The CAT RNA binding domain-containing protein from Eisenbergiella poses a problem of mixed chemistry. Its largely helical site sets aliphatic and aromatic side chains among charged and polar ones, and a binder must cover the former without stranding the latter away from water.

Target sequence: MQIYKILNNNVAVVLDKNGREKVVMGRGICFKKKVGELIPDEIIDKTFFLSGSEANSKFQALVQDIPMEHIAIGEEIISRAREQLGKKLSDMLYISLIDHVHTSIVFL

Starting design, a 94-residue minibinder: SEEEELEEKLEEYFKKAGVEVKKKDVKKMARELKKIRKDPKARKKFIAFLKEGSELIIEGKELEEGNVSEAIKEMRKEFPVVARYFLRPGEKLQ

This is the structural model for those sequences.
Amino acid sequence: MQIYKILNNNVAVVLDKNGREKVVMGRGICFKKKVGELIPDEIIDKTFFLSGSEANSKFQALVQDIPMEHIAIGEEIISRAREQLGKKLSDMLYISLIDHVHTSIVFL
Amino acid sequence: SEEEELEEKLEEYFKKAGVEVKKKDVKKMARELKKIRKDPKARKKFIAFLKEGSELIIEGKELEEGNVSEAIKEMRKEFPVVARYFLRPGEKLQ
């Protein structure tokens, strides 16, 4: 996937072959890389796609400053809830949950 | 002063969340959080509490004694004020 924007050393916005923005995460995946370069799939730990443009922008701003570990916790919660409900959950709930998890864990 | 820093952060956090919290409860939460910070087992319980509580809230389930796991019960027993306020993030999840 090709780098469209670098958010930090561990997080990038990439474009897929359809021109859709995705957020990819992995420890050190952006080290010494620049916009336009490729990130090998094997070093990507997680990939996120939010279909709404507003939700996508809010997600990118949120994850720029949040540790990967806190994002992973929020993803785990959503994945389990999605399985239990058997339906898609809104992008805004996803963002609110990650924000809640992060702000709660910061007290630790 | 660690407790004072926690009190200030808690007041800001709940003000932004639109949740009113009594000053005495803010002080109790700060003391409970200080204990959680020092104990790796308590930190794991707090994270498990957040995970399971958030899952139940998203699923629309009540946080009643028959619906909650042992992790939530232990948090309510050991850290009752934290448990009261940290699973009700209020309107942020609506």

All structures and binding outcomes here were computed from models of the complex, not measured. Each round edited the best design so far and was compared with it. Edited residues belong to the binder, and the residues they touch to the target.

## Round 1: positions 13 and 59

Asparagine went in place of Tyr13, which had hydrogen-bonded to His100 and touched Thr103 and Phe107, and isoleucine in place of Glu59, which had touched Ala81 and Gln84. The complex showed improved predicted binding, and both edits were carried forward. Asn13 kept only Phe107, while Ile59 added Leu85. Isoleucine may suit that nonpolar neighbor better than a carboxylate, though neither edit was tested alone.

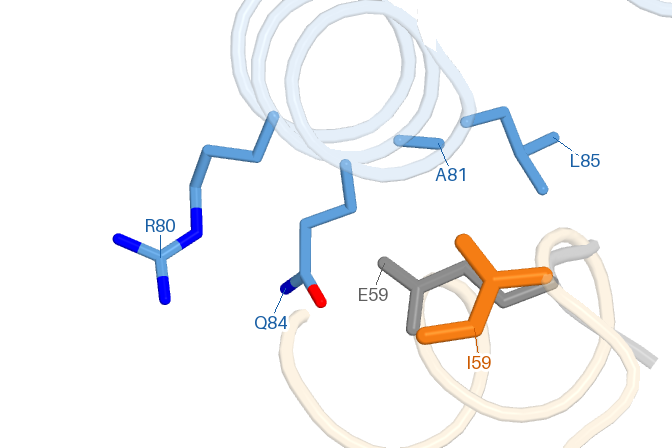
Isoleucine in place of Glu59 near target Ala81, Gln84 and Leu85, with the old side chain gray, the new one orange and target residues blue. These views use one predicted model apiece and draw its polar contacts as dashes; the text follows the consensus of the predictions, so the two can differ.

## Round 2: positions 43 and 94

Tryptophan went in place of Arg43, which lay against Leu108, and arginine in place of Gln94, a loop residue that grazed Ser96. The binder was now predicted to bind far less readily. No reliable pose emerged, leaving the cause unknown.

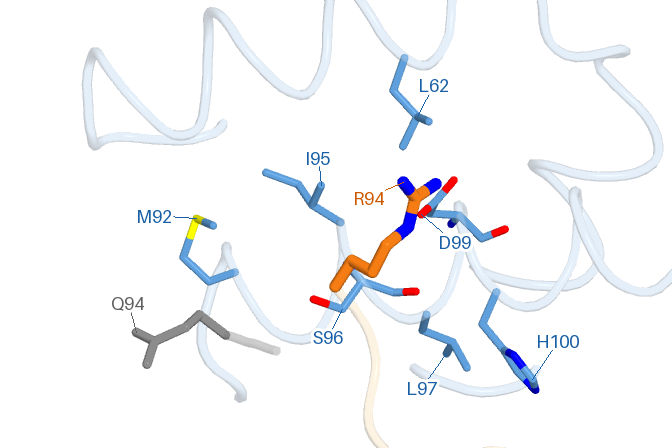
Arginine in place of Gln94, overlaid on the earlier pose near target Ser96, Leu97 and Asp99.

## Round 3: positions 46 and 58

Isoleucine went in place of Phe46, which touched Ser104 and Leu108, and valine in place of Ile58, nestled among Ala81, Leu89, Leu93 and Leu97. Predicted association was strongly disfavored. The model gave no trustworthy arrangement, but both edits shrank hydrophobic side chains and may have left gaps.

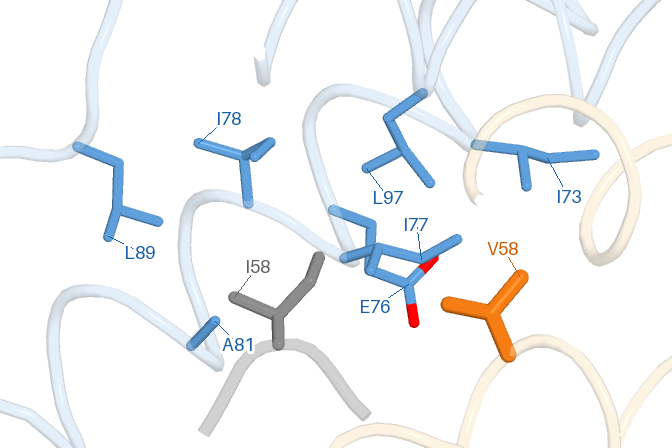
Valine in place of Ile58, overlaid on the earlier pose near target Ala81, Leu89 and Leu97.

## Round 4: positions 51 and 59

Arginine went in place of Lys51, which lay along Ile73, Glu76 and Ile77 and formed a salt bridge with Glu76. Lysine went in place of Ile59, which touched Ala81, Gln84 and Leu85. The binder was expected to attach less firmly. Arg51 kept the salt bridge, and Lys59 added a hydrogen bond to Gln84. Placing a charge beside Leu85 may have cost more than that bond repaid.

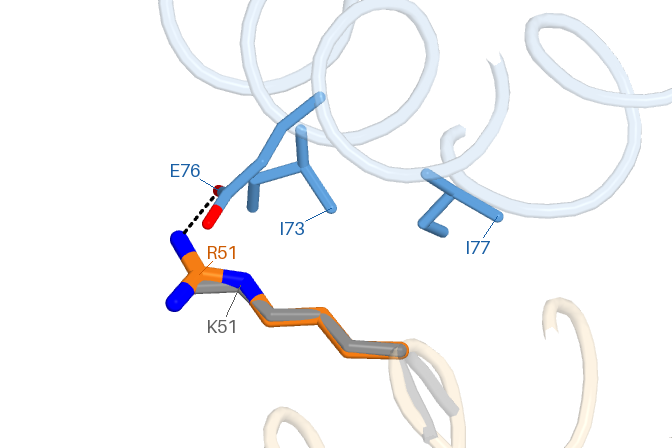
Arginine in place of Lys51 beside target Ile73, Glu76 and Ile77.

## Round 5: positions 86 and 89

Glutamine went in place of Phe86, which touched Ser104 and Phe107 and hydrogen-bonded through its backbone to His100. Threonine went in place of Pro89, which rested on His100. Modelled binding was severely impaired, and the binder's placement became uncertain. Both edits made a nonpolar contact more polar, a plausible cause.

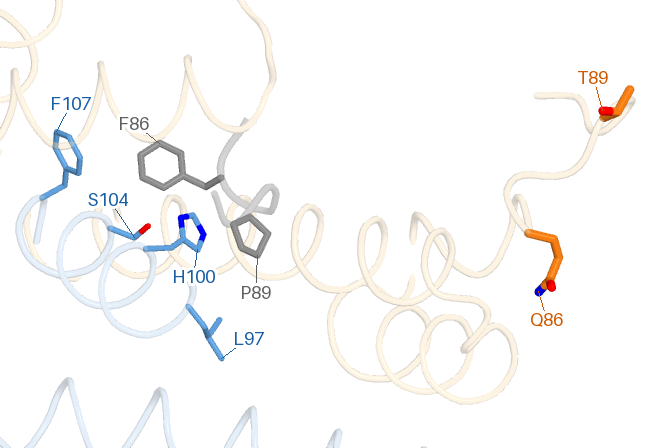
Glutamine in place of Phe86 and threonine in place of Pro89, overlaid on the earlier pose near target His100, Ser104 and Phe107.

## Round 6: positions 10 and 43

Alanine went in place of Leu10, which touched Phe107, and tyrosine in place of Arg43, beside Leu108. The binder was predicted to bind much less readily. Both new residues kept those partners, binder Phe14 reached Phe107, and binder Ile47 shifted from Leu108 to Ile105. Alanine probably covered the ring poorly, although an aromatic residue at 43 had also accompanied the loss in round 2.

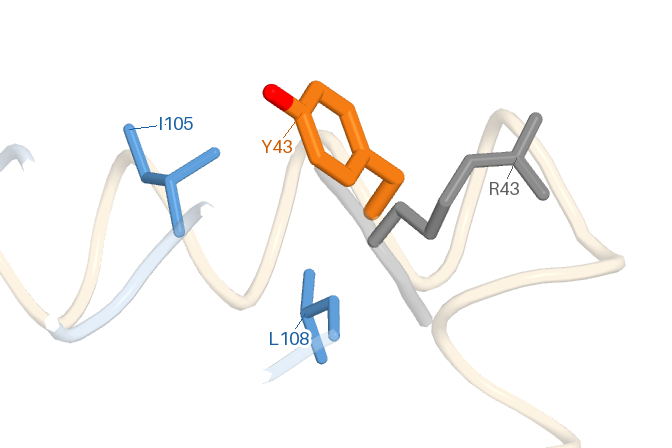
Tyrosine in place of Arg43 near target Ile105 and Leu108.

## Round 7: positions 10 and 86

Methionine went in place of Leu10 and tyrosine in place of Phe86, both of which had touched Phe107. Computed association was heavily disfavored. Met10 still met Phe107, but Tyr86 kept only Ser104, losing Phe107 and the bond to His100. The added hydroxyl may have displaced the ring.

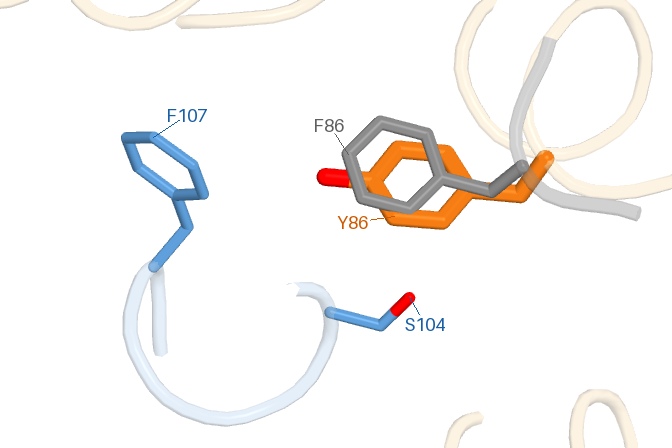
Tyrosine in place of Phe86 near target Ser104 and Phe107.

## Round 8: positions 46 and 86

Isoleucine went in place of Phe46 and leucine in place of Phe86, removing rings that both touched Ser104. The binder was expected to attach far less firmly. Ile46 lost Ser104, and Leu86 lost Phe107 despite keeping the backbone bond to His100. Hydrophobicity alone seemed insufficient, perhaps because the smaller side chains lacked the reach of a ring.

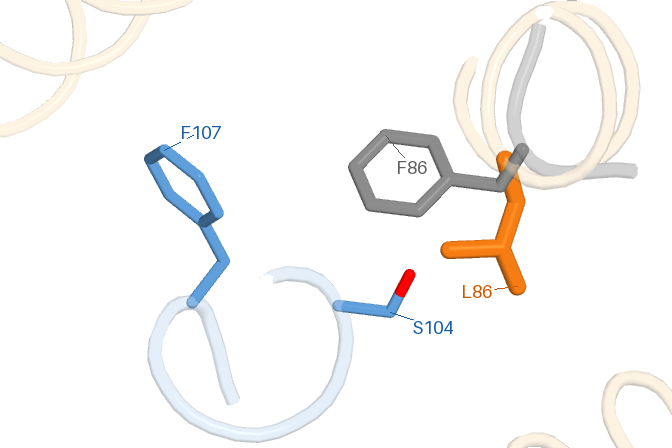
Leucine in place of Phe86 near target Ser104 and Phe107.

## Round 9: positions 13 and 86

Tyrosine returned in place of Asn13, and glutamate went in place of Phe86; both old residues touched Phe107. Predicted binding was greatly impaired, with no dependable pose. The starting design had accommodated Tyr13, so a charge against the target's ring was the likelier, though unproven, cause.

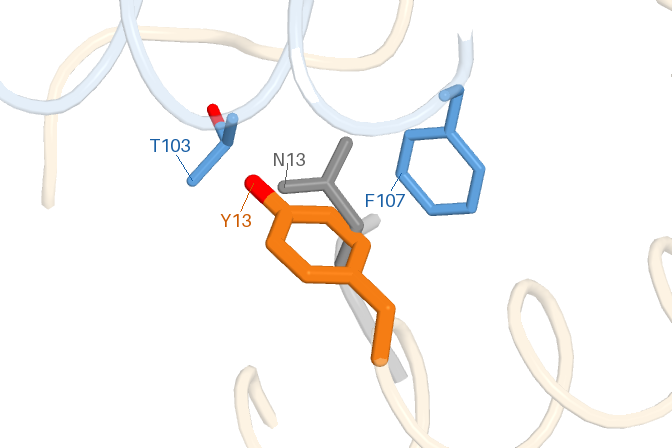
Tyrosine in place of Asn13 near target Thr103 and Phe107.

## Round 10: positions 51 and 55

Asparagine went in place of Lys51, the partner of Glu76. Leucine went in place of Glu55, which formed a salt bridge with Arg80 and a hydrogen bond with Gln84. The binder was predicted to bind less readily. Asn51 touched only Ile77, and Leu55 lay against Arg80 and Ala81. Losing both salt bridges may have outweighed the new packing.

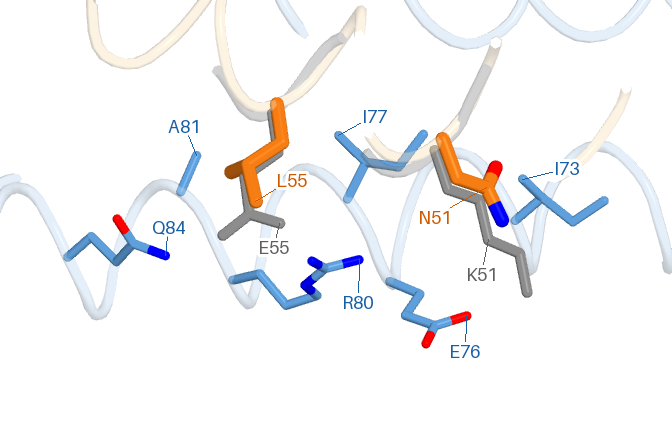
Asparagine in place of Lys51 and leucine in place of Glu55 near target Glu76, Ile77, Arg80 and Ala81.

## Round 11: positions 55 and 89

Leucine again went in place of Glu55, the partner of Arg80 and Gln84, now with valine in place of Pro89, beside His100. Predicted association was favored over the best design so far, and both edits were carried forward. Leu55 touched Arg80 and Ala81, while binder Glu52 took over the salt bridge to Arg80. Val89 stayed on His100, though binder Phe86 lost its backbone bond there. With Lys51 intact, the design perhaps gained nonpolar contact without sacrificing charge pairing, but neither edit was isolated.

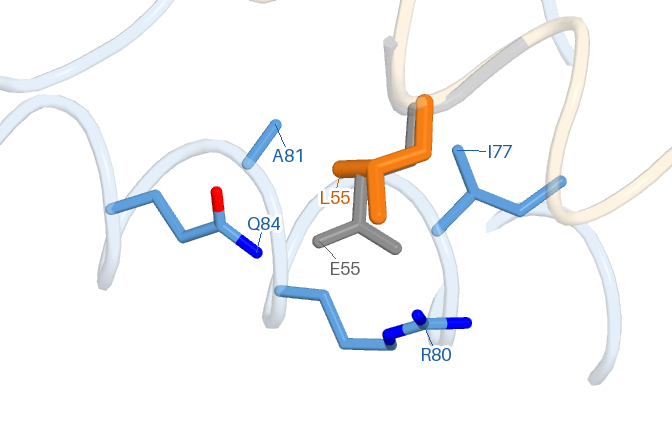
Leucine in place of Glu55 near target Arg80, Ala81 and Gln84.

## Round 12: positions 9 and 33

Arginine went in place of Lys9 and isoleucine in place of Leu33, both neighbors of Phe107. The binder was expected to attach about as firmly, and the edits were not kept. Both still touched Phe107, consistent with conservative exchanges. A new hydrogen bond from Arg9 to the Val106 backbone brought no evident gain.

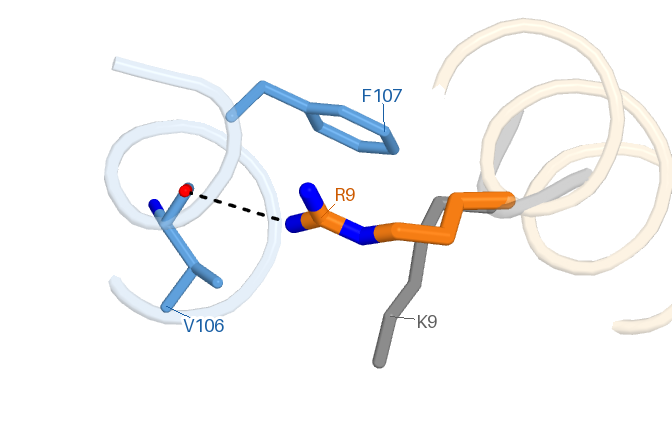
Arginine in place of Lys9 near target Val106 and Phe107.

## Round 13: positions 37 and 50

Phenylalanine went in place of Arg37, which hydrogen-bonded to the Phe107 backbone and touched Leu108, and in place of Leu50, which touched Ser104. Modelled binding was sharply impaired. Phe37 could not make the hydrogen bond. Phe50 added His100 and Val101, but binder Leu33, Arg43 and Phe46 lost contacts, suggesting that extra bulk had pushed neighbors away.

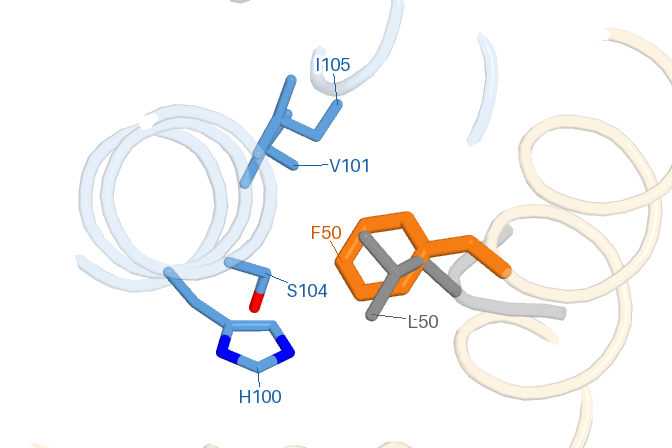
Phenylalanine in place of Leu50 near target His100, Val101 and Ser104.

## Round 14: positions 6 and 89

Phenylalanine went in place of Leu6, which skimmed Phe107, and serine in place of Val89, which rested on His100. The binder was predicted to bind much as before, and neither edit was kept. Phe6 settled against Phe107, while binder Lys9 lost that contact and Ser89 only brushed His100. Gains and losses may have cancelled.

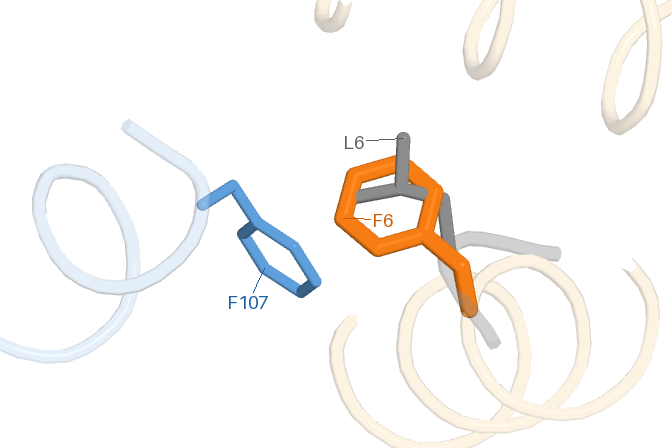
Phenylalanine in place of Leu6 beside target Phe107.

## Round 15: positions 33 and 59

Isoleucine went in place of Leu33, beside Phe107, and leucine in place of Ile59, beside Ala81, Gln84 and Leu85. Computed association was roughly on par with the best design so far, which was retained. Both residues kept their partners, suggesting that either isomer could serve.

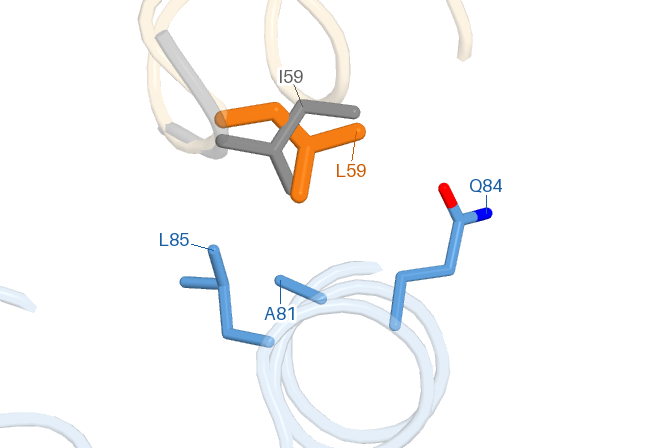
Leucine in place of Ile59 near target Ala81, Gln84 and Leu85.

## Round 16: positions 9 and 52

Valine went in place of Lys9, which touched Phe107, and isoleucine in place of Glu52, the partner of Arg80. The binder was expected to attach less firmly. Val9 still met Phe107, but Ile52 made no lasting contact. With leucine already at 55, leaving Arg80 unpaired was a plausible cost.

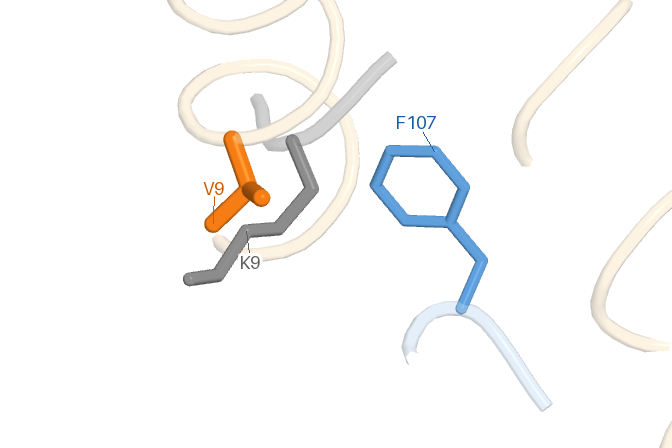
Valine in place of Lys9 beside target Phe107.

## The final design

The overall best came from round 11, carrying Asn13, Leu55, Ile59 and Val89. Its interface was modelled with confidence, and its predicted binding far surpassed that of the starting design.

Final sequence: SEEEELEEKLEENFKKAGVEVKKKDVKKMARELKKIRKDPKARKKFIAFLKEGSLLIIIGKELEEGNVSEAIKEMRKEFPVVARYFLRVGEKLQ

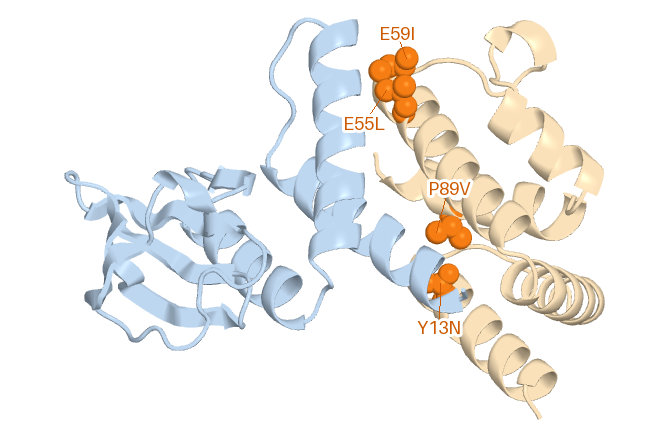
The final complex, with the target pale blue, the binder pale orange and side chains that differ from the start as orange spheres.

Because the edits came in pairs, preferences at single positions remain inferences. Around target Ser104, Phe107 and Leu108, the predictions favored keeping binder Phe46 and Phe86, leucines at 10 and 50, and arginines at 37 and 43. Every variant that altered one of these fared far worse, whereas positions 6, 9, 33 and 89 allowed some variation.

Along target Ala81, Leu85, Leu93 and Leu97, the predictions favored aliphatic binder residues: leucine at 55, isoleucine at 58, and isoleucine or leucine at 59. Beside them, they favored binder Lys51 paired with target Glu76, and an acidic partner for target Arg80, finally Glu52. They argued against shrinking the central hydrophobic residues, adding rings at 37, 43 or 50, placing a charge at 59 or 86, and leaving either target charge unpaired.